Student: The target is a Cro/C1-type HTH DNA-binding domain-containing protein from Fibrobacter: MSQILSDTQNIILCSTDSASESIQKFIVARGYGEKVKALSLSTGIPESTFSKIKYNKDYKFEHRTLIALLIDLNVDFSTSMSILQKAGLSLGNSKEHIVYKVLLEKHDSVDIPTANMLLKENHLKELAGHTRDKPNKKRQNISR

The starting design is a 71-residue minibinder: MTFKEERERIRLRLARKYSPQFGRYARREIERFEASNPTEEKQEKFNRDLEQYEEIYDKLSKKLGIPPGRN

Structure prediction before any mutation:
């Protein structure tokens, strides 16, 4: 239980909550509620994914997706480790996972652009952290 | 210096730099590793991983303007 955050409001996570239920509680607590578009833009995660997180308790996260959410929702380290374990995505000692642990330890000082910079400096895949404000040539009149 | 002595030196430095939550996590991970009776090769790799932790942490802290320690 001792995973209560008090940044904006108390958040109580139960041992029986799934990873997706836990993430949804943080989404609500951080004031996103029904307006996950801001989260989608900041994380690079599609809006449709947030619907799945909300309504599918068995949603299967990938590492980069879950790490991006934990960072952007500013989840403390202990709670982050618990949510990763619930998702079956516990972190090991690979270079990539070491960087993830450092980012999560620094949760209150790190945003997605900073996380991606550290990942890039270590020659690792960035999180799903580009914005959707790149409506470049790929989207303009290309579909046909 | 033995691998175990090296780990303890690194652990003490990391404990001074990280949050209490991470410090407890790291201690538990080292205890679990030592209980597995690791080979010399595994011990060397684990110790290099600990040093890499410290290096990455220091780089991020410096970039964010956060001094070494619990912050």
């Amino acid at each position: 239980m001792s995973q209560i955050l008090s940044d904006t409001q108390n958040i109580i996570l139960c041992s029986t909550d799934s990873a997706s239920e836990s993430i949804q509680k943080f989404i609500v607590a951080r004031g996103y509620g029904e307006k996950v578009k801001a989260l989608s833009l900041s994380t690079g995660i599609p809006e449709s994914t947030f619907s799945k997180i909300k309504y599918n308790k068995d949603y299967k996260f990938e590492h980069r997706t879950l790490i991006a959410l934990l960072i952007d929702l500013n989840v403390d380290f202990s709670t982050s480790m618990s949510i990763l374990q619930k998702a079956g995505l516990s972190l090991g000692n690979s270079k990539e996972h070491i960087v993830y642990k450092v980012l999560l330890e620094k949760h209150d000082s790190v945003d997605i652009p900073t996380a991606n910079m550290l990942l890039k400096e270590n020659h690792l895949k960035e999180l799903a952290g580009h914005t959707r404000d790149k409506p470049n040539k790929k989207r303009q009149n290309i579909s046909r | 210096m033995t691998f175990k002595e090296e780990r303890e030196r690194i652990r003490l430095r990391l404990a001074r730099k990280y949050s209490p939550q991470f410090g407890r996590y790291a201690r538990r991970e080292i205890e679990r590793f030592e209980a597995s009776n690791p080979t010399e090769e595994k011990q060397e790799k684990f110790n290099r991983d600990l040093e890499q932790y410290e290096e990455i942490y220091d780089k991020l802290s410096k970039k964010l303007g956060i001094p070494p320690g619990r912050n």

Where do they meet?

Tutor: At a mostly helical site, where the target's nonpolar Phe77, Met81, Ile98, Val99, Val102 and Leu118 lie among its charged Lys95, Lys101, Glu105, Lys106 and Glu121. The binder covers it with helices 2 and 3 and the loop before helix 2. Every structure and binding outcome here is computed, not measured.

Student: With the starting design as the baseline, what do S19Y and I56L do?

Tutor: That variant is predicted to bind more weakly. In the baseline, loop residue Ser19 hydrogen-bonds to the target's Glu105, while Ile56 in helix 3 rests against the target's Ile98 and Val99. The variant has no reliable placement, so I cannot tell whether the bulky tyrosine or leucine's different branching is responsible.

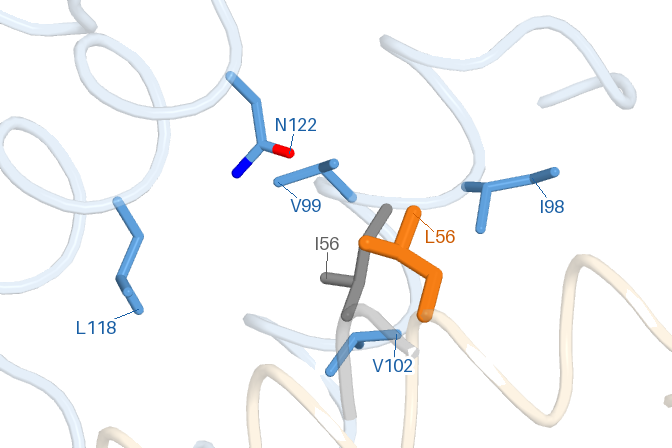
I56L near target Ile98, Val99 and Val102, with the old side chain gray, the new one orange and target residues blue. Dashes in these pictures mark polar contacts in a single prediction; the description keeps to bonds found in a majority of the models.

Student: What about Q21N with L60D?

Tutor: Predicted binding is far weaker. Gln21 in helix 2 normally hydrogen-bonds to the backbone of target Ser78, and Leu60 in helix 3 lies against target Val102 and Leu118. The new contacts are uncertain. Asparagine may fall short, and aspartate probably pays heavily for putting a charge against nonpolar side chains.

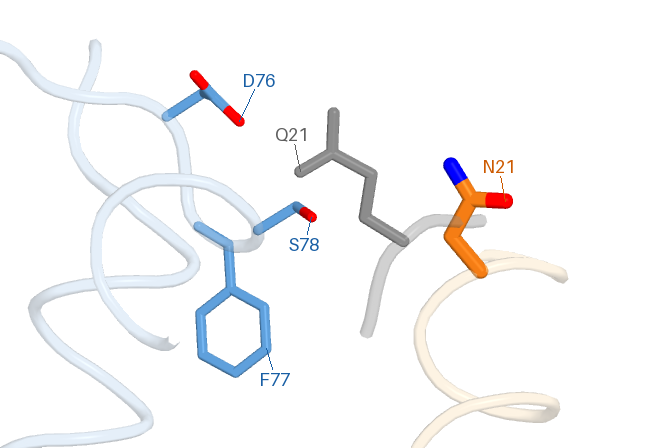
Q21N near target Asp76, Phe77 and Ser78, with the variant overlaid on the baseline pose.

Student: And Q21N with Q52E?

Tutor: This pair is expected to bind more weakly, and no trustworthy pose emerges. Gln52 in helix 3 ordinarily touches target Lys95 and Ile98. Glutamate might attract the lysine but suit the isoleucine poorly. Since Q21N again has a partner, its own cost remains unknown.

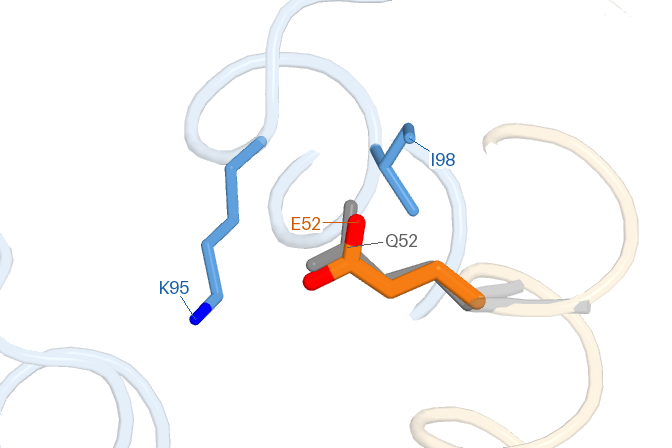
Q52E beside target Lys95 and Ile98.

Student: What does I56W do alone?

Tutor: The variant is predicted to bind more weakly. Isoleucine fits against target Ile98 and Val99, and tryptophan's broad ring may be too large for that space. That is an inference, because the ring cannot be placed with confidence.

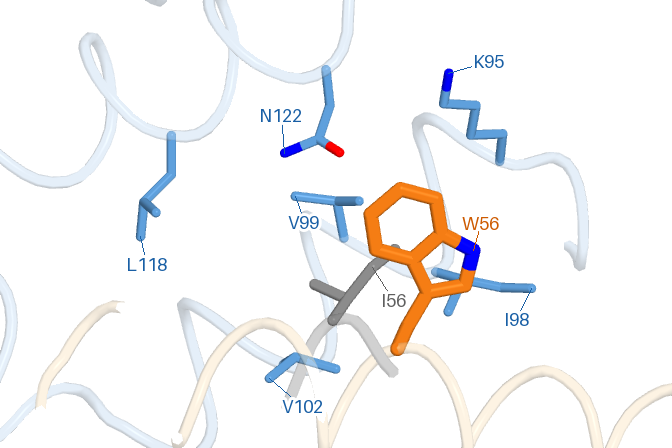
I56W among target Ile98, Val99, Val102 and Leu118.

Student: How does S19A compare?

Tutor: Predicted binding is about unchanged, so the baseline stays. Alanine gives up serine's hydrogen bonds to target Glu105 and makes no lasting contact, and the binder's Gln21 loses its bond to the backbone of target Ser78. Those bonds may be worth little here, perhaps because water can replace them.

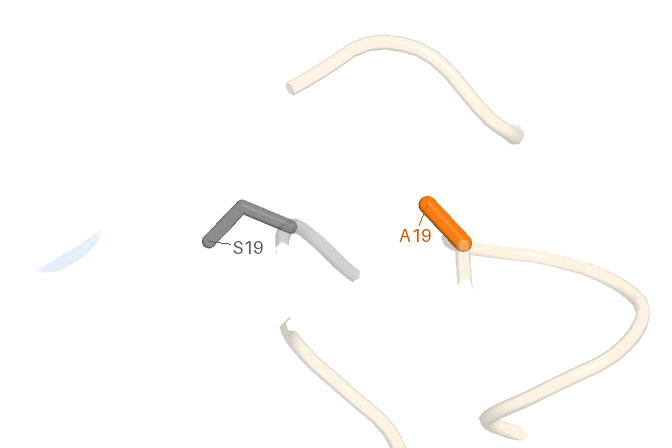
S19A, with the earlier binder overlaid on the new pose.

Student: What happens with Y53D and I66W?

Tutor: That design is modelled as binding far more weakly, with no dependable arrangement on the target. Tyr53 in helix 3 normally covers target Ile98, Lys101 and Val102, whereas loop residue Ile66 only grazes target Lys106 and Ser109. Trading a well-packed ring for a small charged group seems the likelier cause, though neither substitution is isolated.

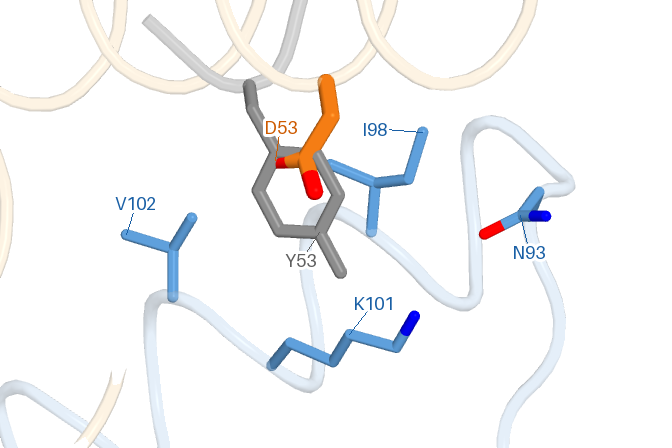
Y53D near target Ile98, Lys101 and Val102.

Student: And Y25G?

Tutor: It is predicted to bind far more weakly. Tyr25 in helix 2 lies against target Phe77, Met81 and Lys101, and hydrogen-bonds to that lysine. The variant's pose is unresolved, but glycine removes the whole side chain and tends to destabilize helices, so both packing and fold may suffer.

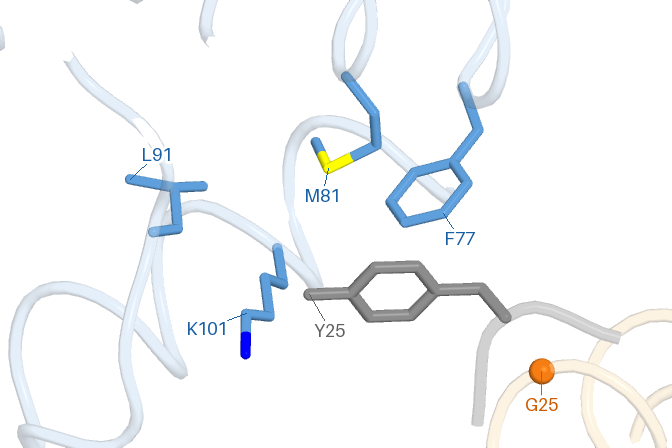
Y25G near target Phe77, Met81 and Lys101, with the variant superimposed on the baseline pose.

Student: What about Y25F at the same position?

Tutor: It is expected to bind about as tightly as the baseline, and is not kept. Phenylalanine still meets target Phe77 and Met81 but loses the contact with Lys101, hydrogen bond included. Set beside glycine, this suggests that the ring matters and the hydroxyl is dispensable.

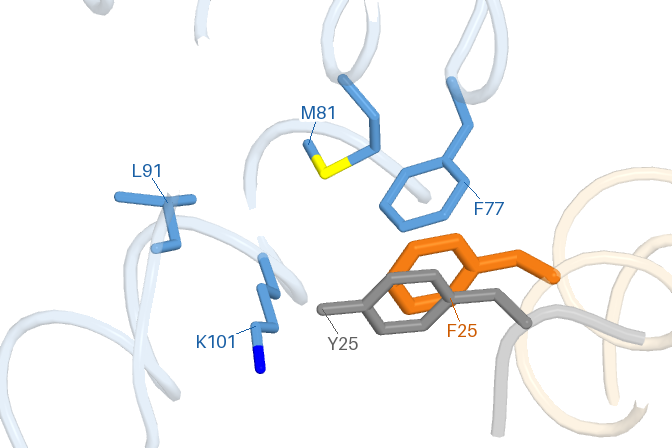
Y25F beside target Phe77, Met81 and Lys101.

Student: How do Y57L and I66V fare?

Tutor: They leave predicted binding much the same, and neither is carried forward. Tyr57 in helix 3 touches target Val102 and Lys106 and hydrogen-bonds to the lysine. Leucine loses that bond but touches both residues and target Glu105, so a ring seems unnecessary here. The binder's Val66, like the isoleucine, only skims the target.

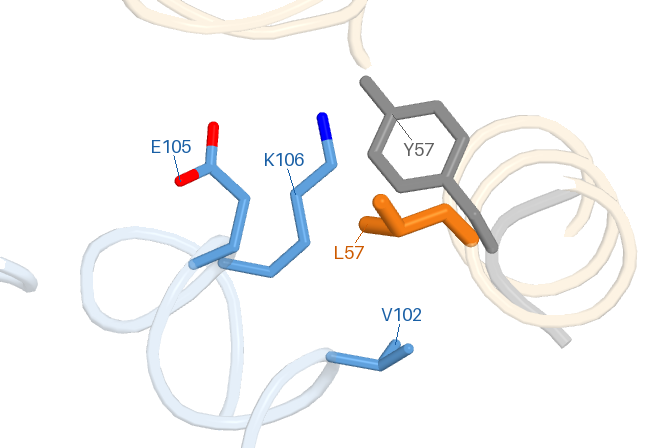
Y57L near target Val102, Glu105 and Lys106.

Student: And if Y57L comes with L64N?

Tutor: Then the design is predicted to bind far more weakly and has no convincing pose. Y57L is tolerated in the previous variant, which points toward L64N. Yet Leu64 in helix 3 only brushes target Ser109, Val110 and Thr114, so its contacts do not explain such a loss. Asparagine might disturb the binder's own helix.

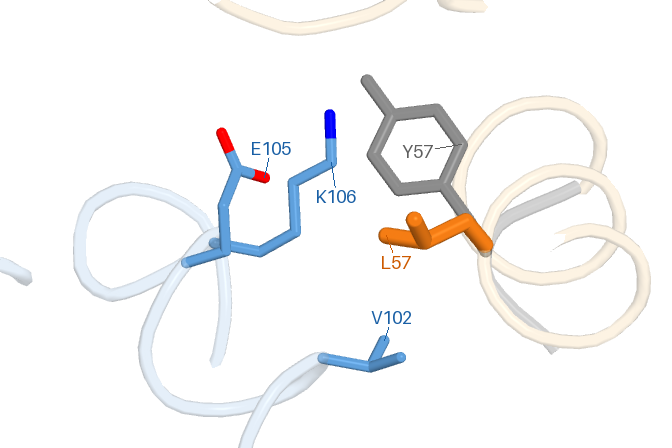
Y57L, from the variant with L64N, near target Val102, Glu105 and Lys106.

Student: What does I56A do?

Tutor: It weakens predicted binding. The pose is uncertain, but alanine is probably too short to replace isoleucine against target Ile98 and Val99. With tryptophan also unfavorable, this position appears to need a particular size.

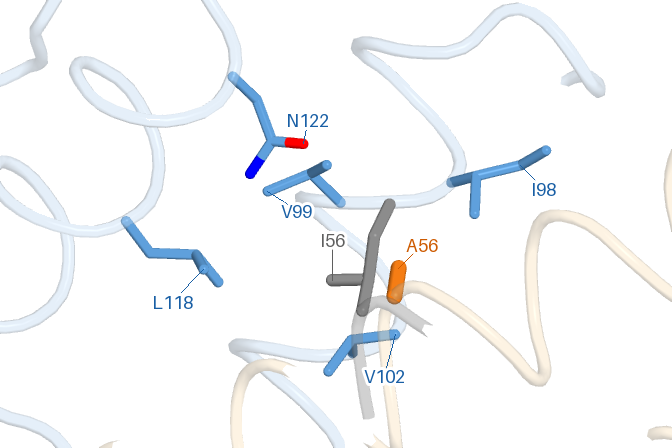
I56A among target Ile98, Val99, Val102 and Leu118.

Student: What about Y18M with Q52L?

Tutor: This variant is predicted to bind far more tightly and becomes the baseline. Met18 in the loop rests on target Glu105 as tyrosine does, and Leu52 keeps glutamine's target neighbors, Lys95 and Ile98. Leucine plausibly suits the isoleucine and the lysine's hydrocarbon stem better than an amide does. Elsewhere, the binder's Gln21 gains contact with target Asp76 and a hydrogen bond to Ser78, and its Tyr53 bonds to the backbone of target Lys101. The credit belongs to the pair.

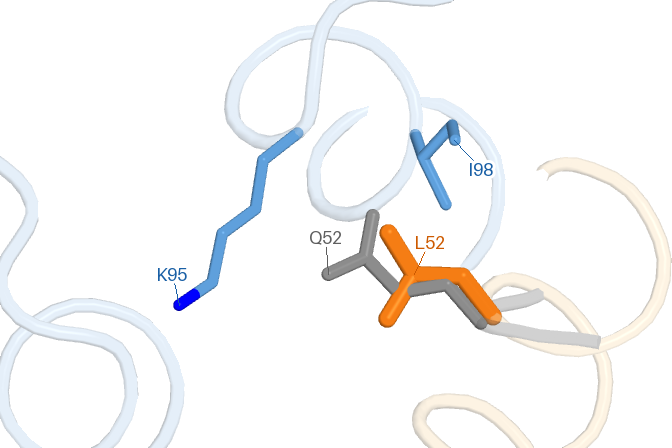
Q52L beside target Lys95 and Ile98.

Student: From that baseline, what do I56V and I66D do?

Tutor: Predicted binding holds about level, and neither is kept. The binder's Ile56 now sits against target Val99, Val102 and Leu118, and valine, which also branches close to the backbone, preserves those contacts. The binder's Asp66 forms a salt bridge with target Lys106, while its Gln21 loses touch with target Asp76. A new salt bridge need not bring a net gain.

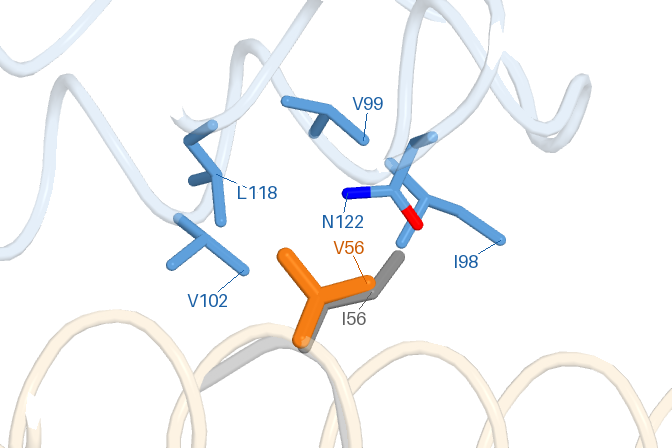
I56V among target Val99, Val102 and Leu118.

Student: And F22Y?

Tutor: It is expected to bind more tightly, so Tyr22 joins Met18 and Leu52 in the baseline. Either ring at this helix 2 position lies against target Phe77 and Glu105. The hydroxyl may suit that partly polar setting, but no new hydrogen bond appears. The binder even loses contacts, from Leu52 to target Lys95, Leu60 to target Leu103 and Tyr53 to the backbone of target Lys101, so the contacts leave this gain unexplained.

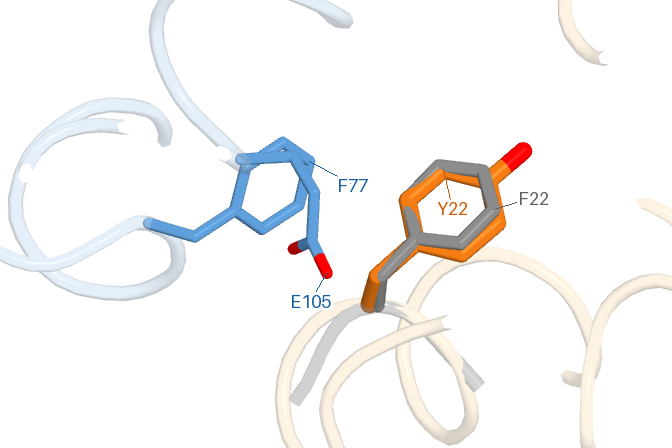
F22Y beside target Phe77 and Glu105.

Student: What comes of Y25V with S61Y?

Tutor: The variant is predicted to bind far more weakly. Valine loses the tyrosine's hold on target Phe77, Met81 and Lys101. In helix 3, Tyr61 leans on target Lys106 where serine makes a hydrogen bond. The binder's Gln21 also loses contacts, and gains along helix 3 do not compensate. Losing the ring at position 25 would fit the glycine result, though S61Y may contribute.

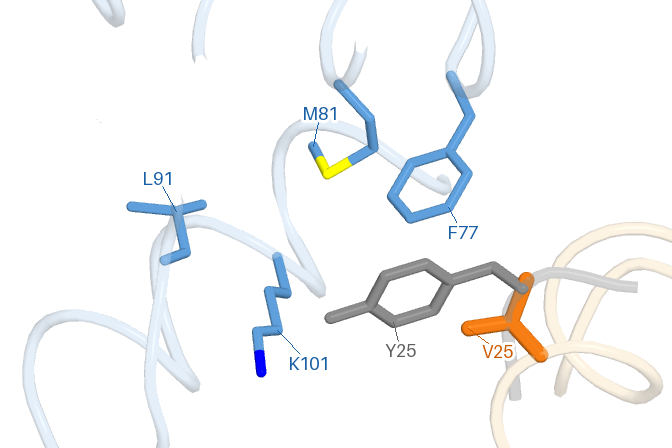
Y25V near target Phe77, Met81 and Lys101.

Student: How about Y57N with K59E?

Tutor: Together they tighten predicted binding, and both are kept. The binder's Asn57 retains contact with target Val102, exchanging tyrosine's packing against Glu105 and Lys106 for a hydrogen bond to that lysine. Also in helix 3, Lys59 has no stable target partner, whereas Glu59 touches target Leu118 and hydrogen-bonds to Asn122, despite the like charge of nearby target Glu121. The binder's Leu52 and Leu60 regain their lost contacts, and its Gln21 reaches target Phe77. Either substitution, or both, could be responsible.

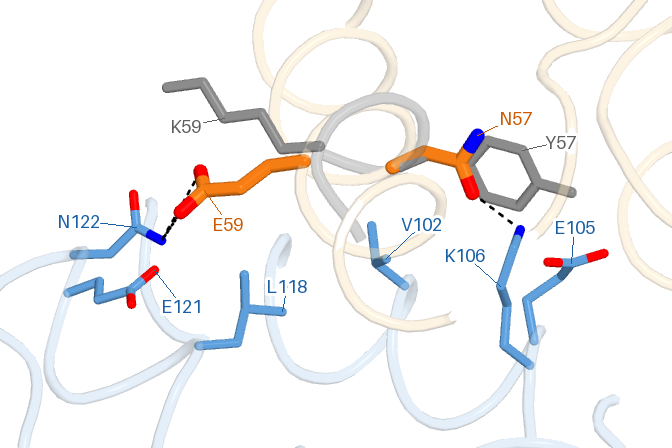
Y57N and K59E near target Val102, Lys106, Leu118, Glu121 and Asn122.

Student: Which design is best overall?

Tutor: The one carrying Y18M, F22Y, Q52L, Y57N and K59E. It has a confidently modelled interface and is predicted to bind far more tightly than the start: MTFKEERERIRLRLARKMSPQYGRYARREIERFEASNPTEEKQEKFNRDLELYEEINDELSKKLGIPPGRN

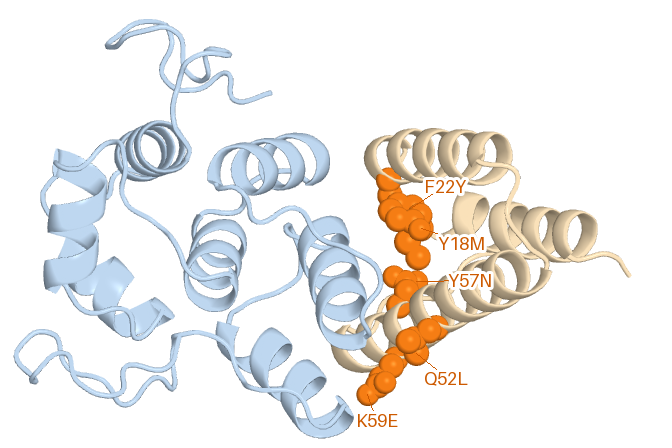
The final complex, with the target pale blue, the binder pale orange and side chains that differ from the start as orange spheres.

Student: So what does this target want from a binder?

Tutor: The predictions favor well-fitted nonpolar packing with polar groups around it. On binder helix 2, that means an aromatic ring at 25 against target Phe77 and Met81, and tyrosine over phenylalanine at 22. On helix 3, they favor isoleucine or valine at 56. Paired substitutions also support keeping the binder's Tyr53, Leu60 and Leu64, and its Gln21 beside target Ser78.

They favor two binder pairs as well: Met18 with Leu52, and Asn57 with Glu59, the latter pair hydrogen-bonding to target Lys106 and Asn122. The hydroxyls of the binder's Ser19 and Tyr25 appear optional. They disfavor removing the ring at 25, making 56 tiny or very bulky and, with less certainty, placing aspartate against the target's nonpolar Ile98, Val102 and Leu118.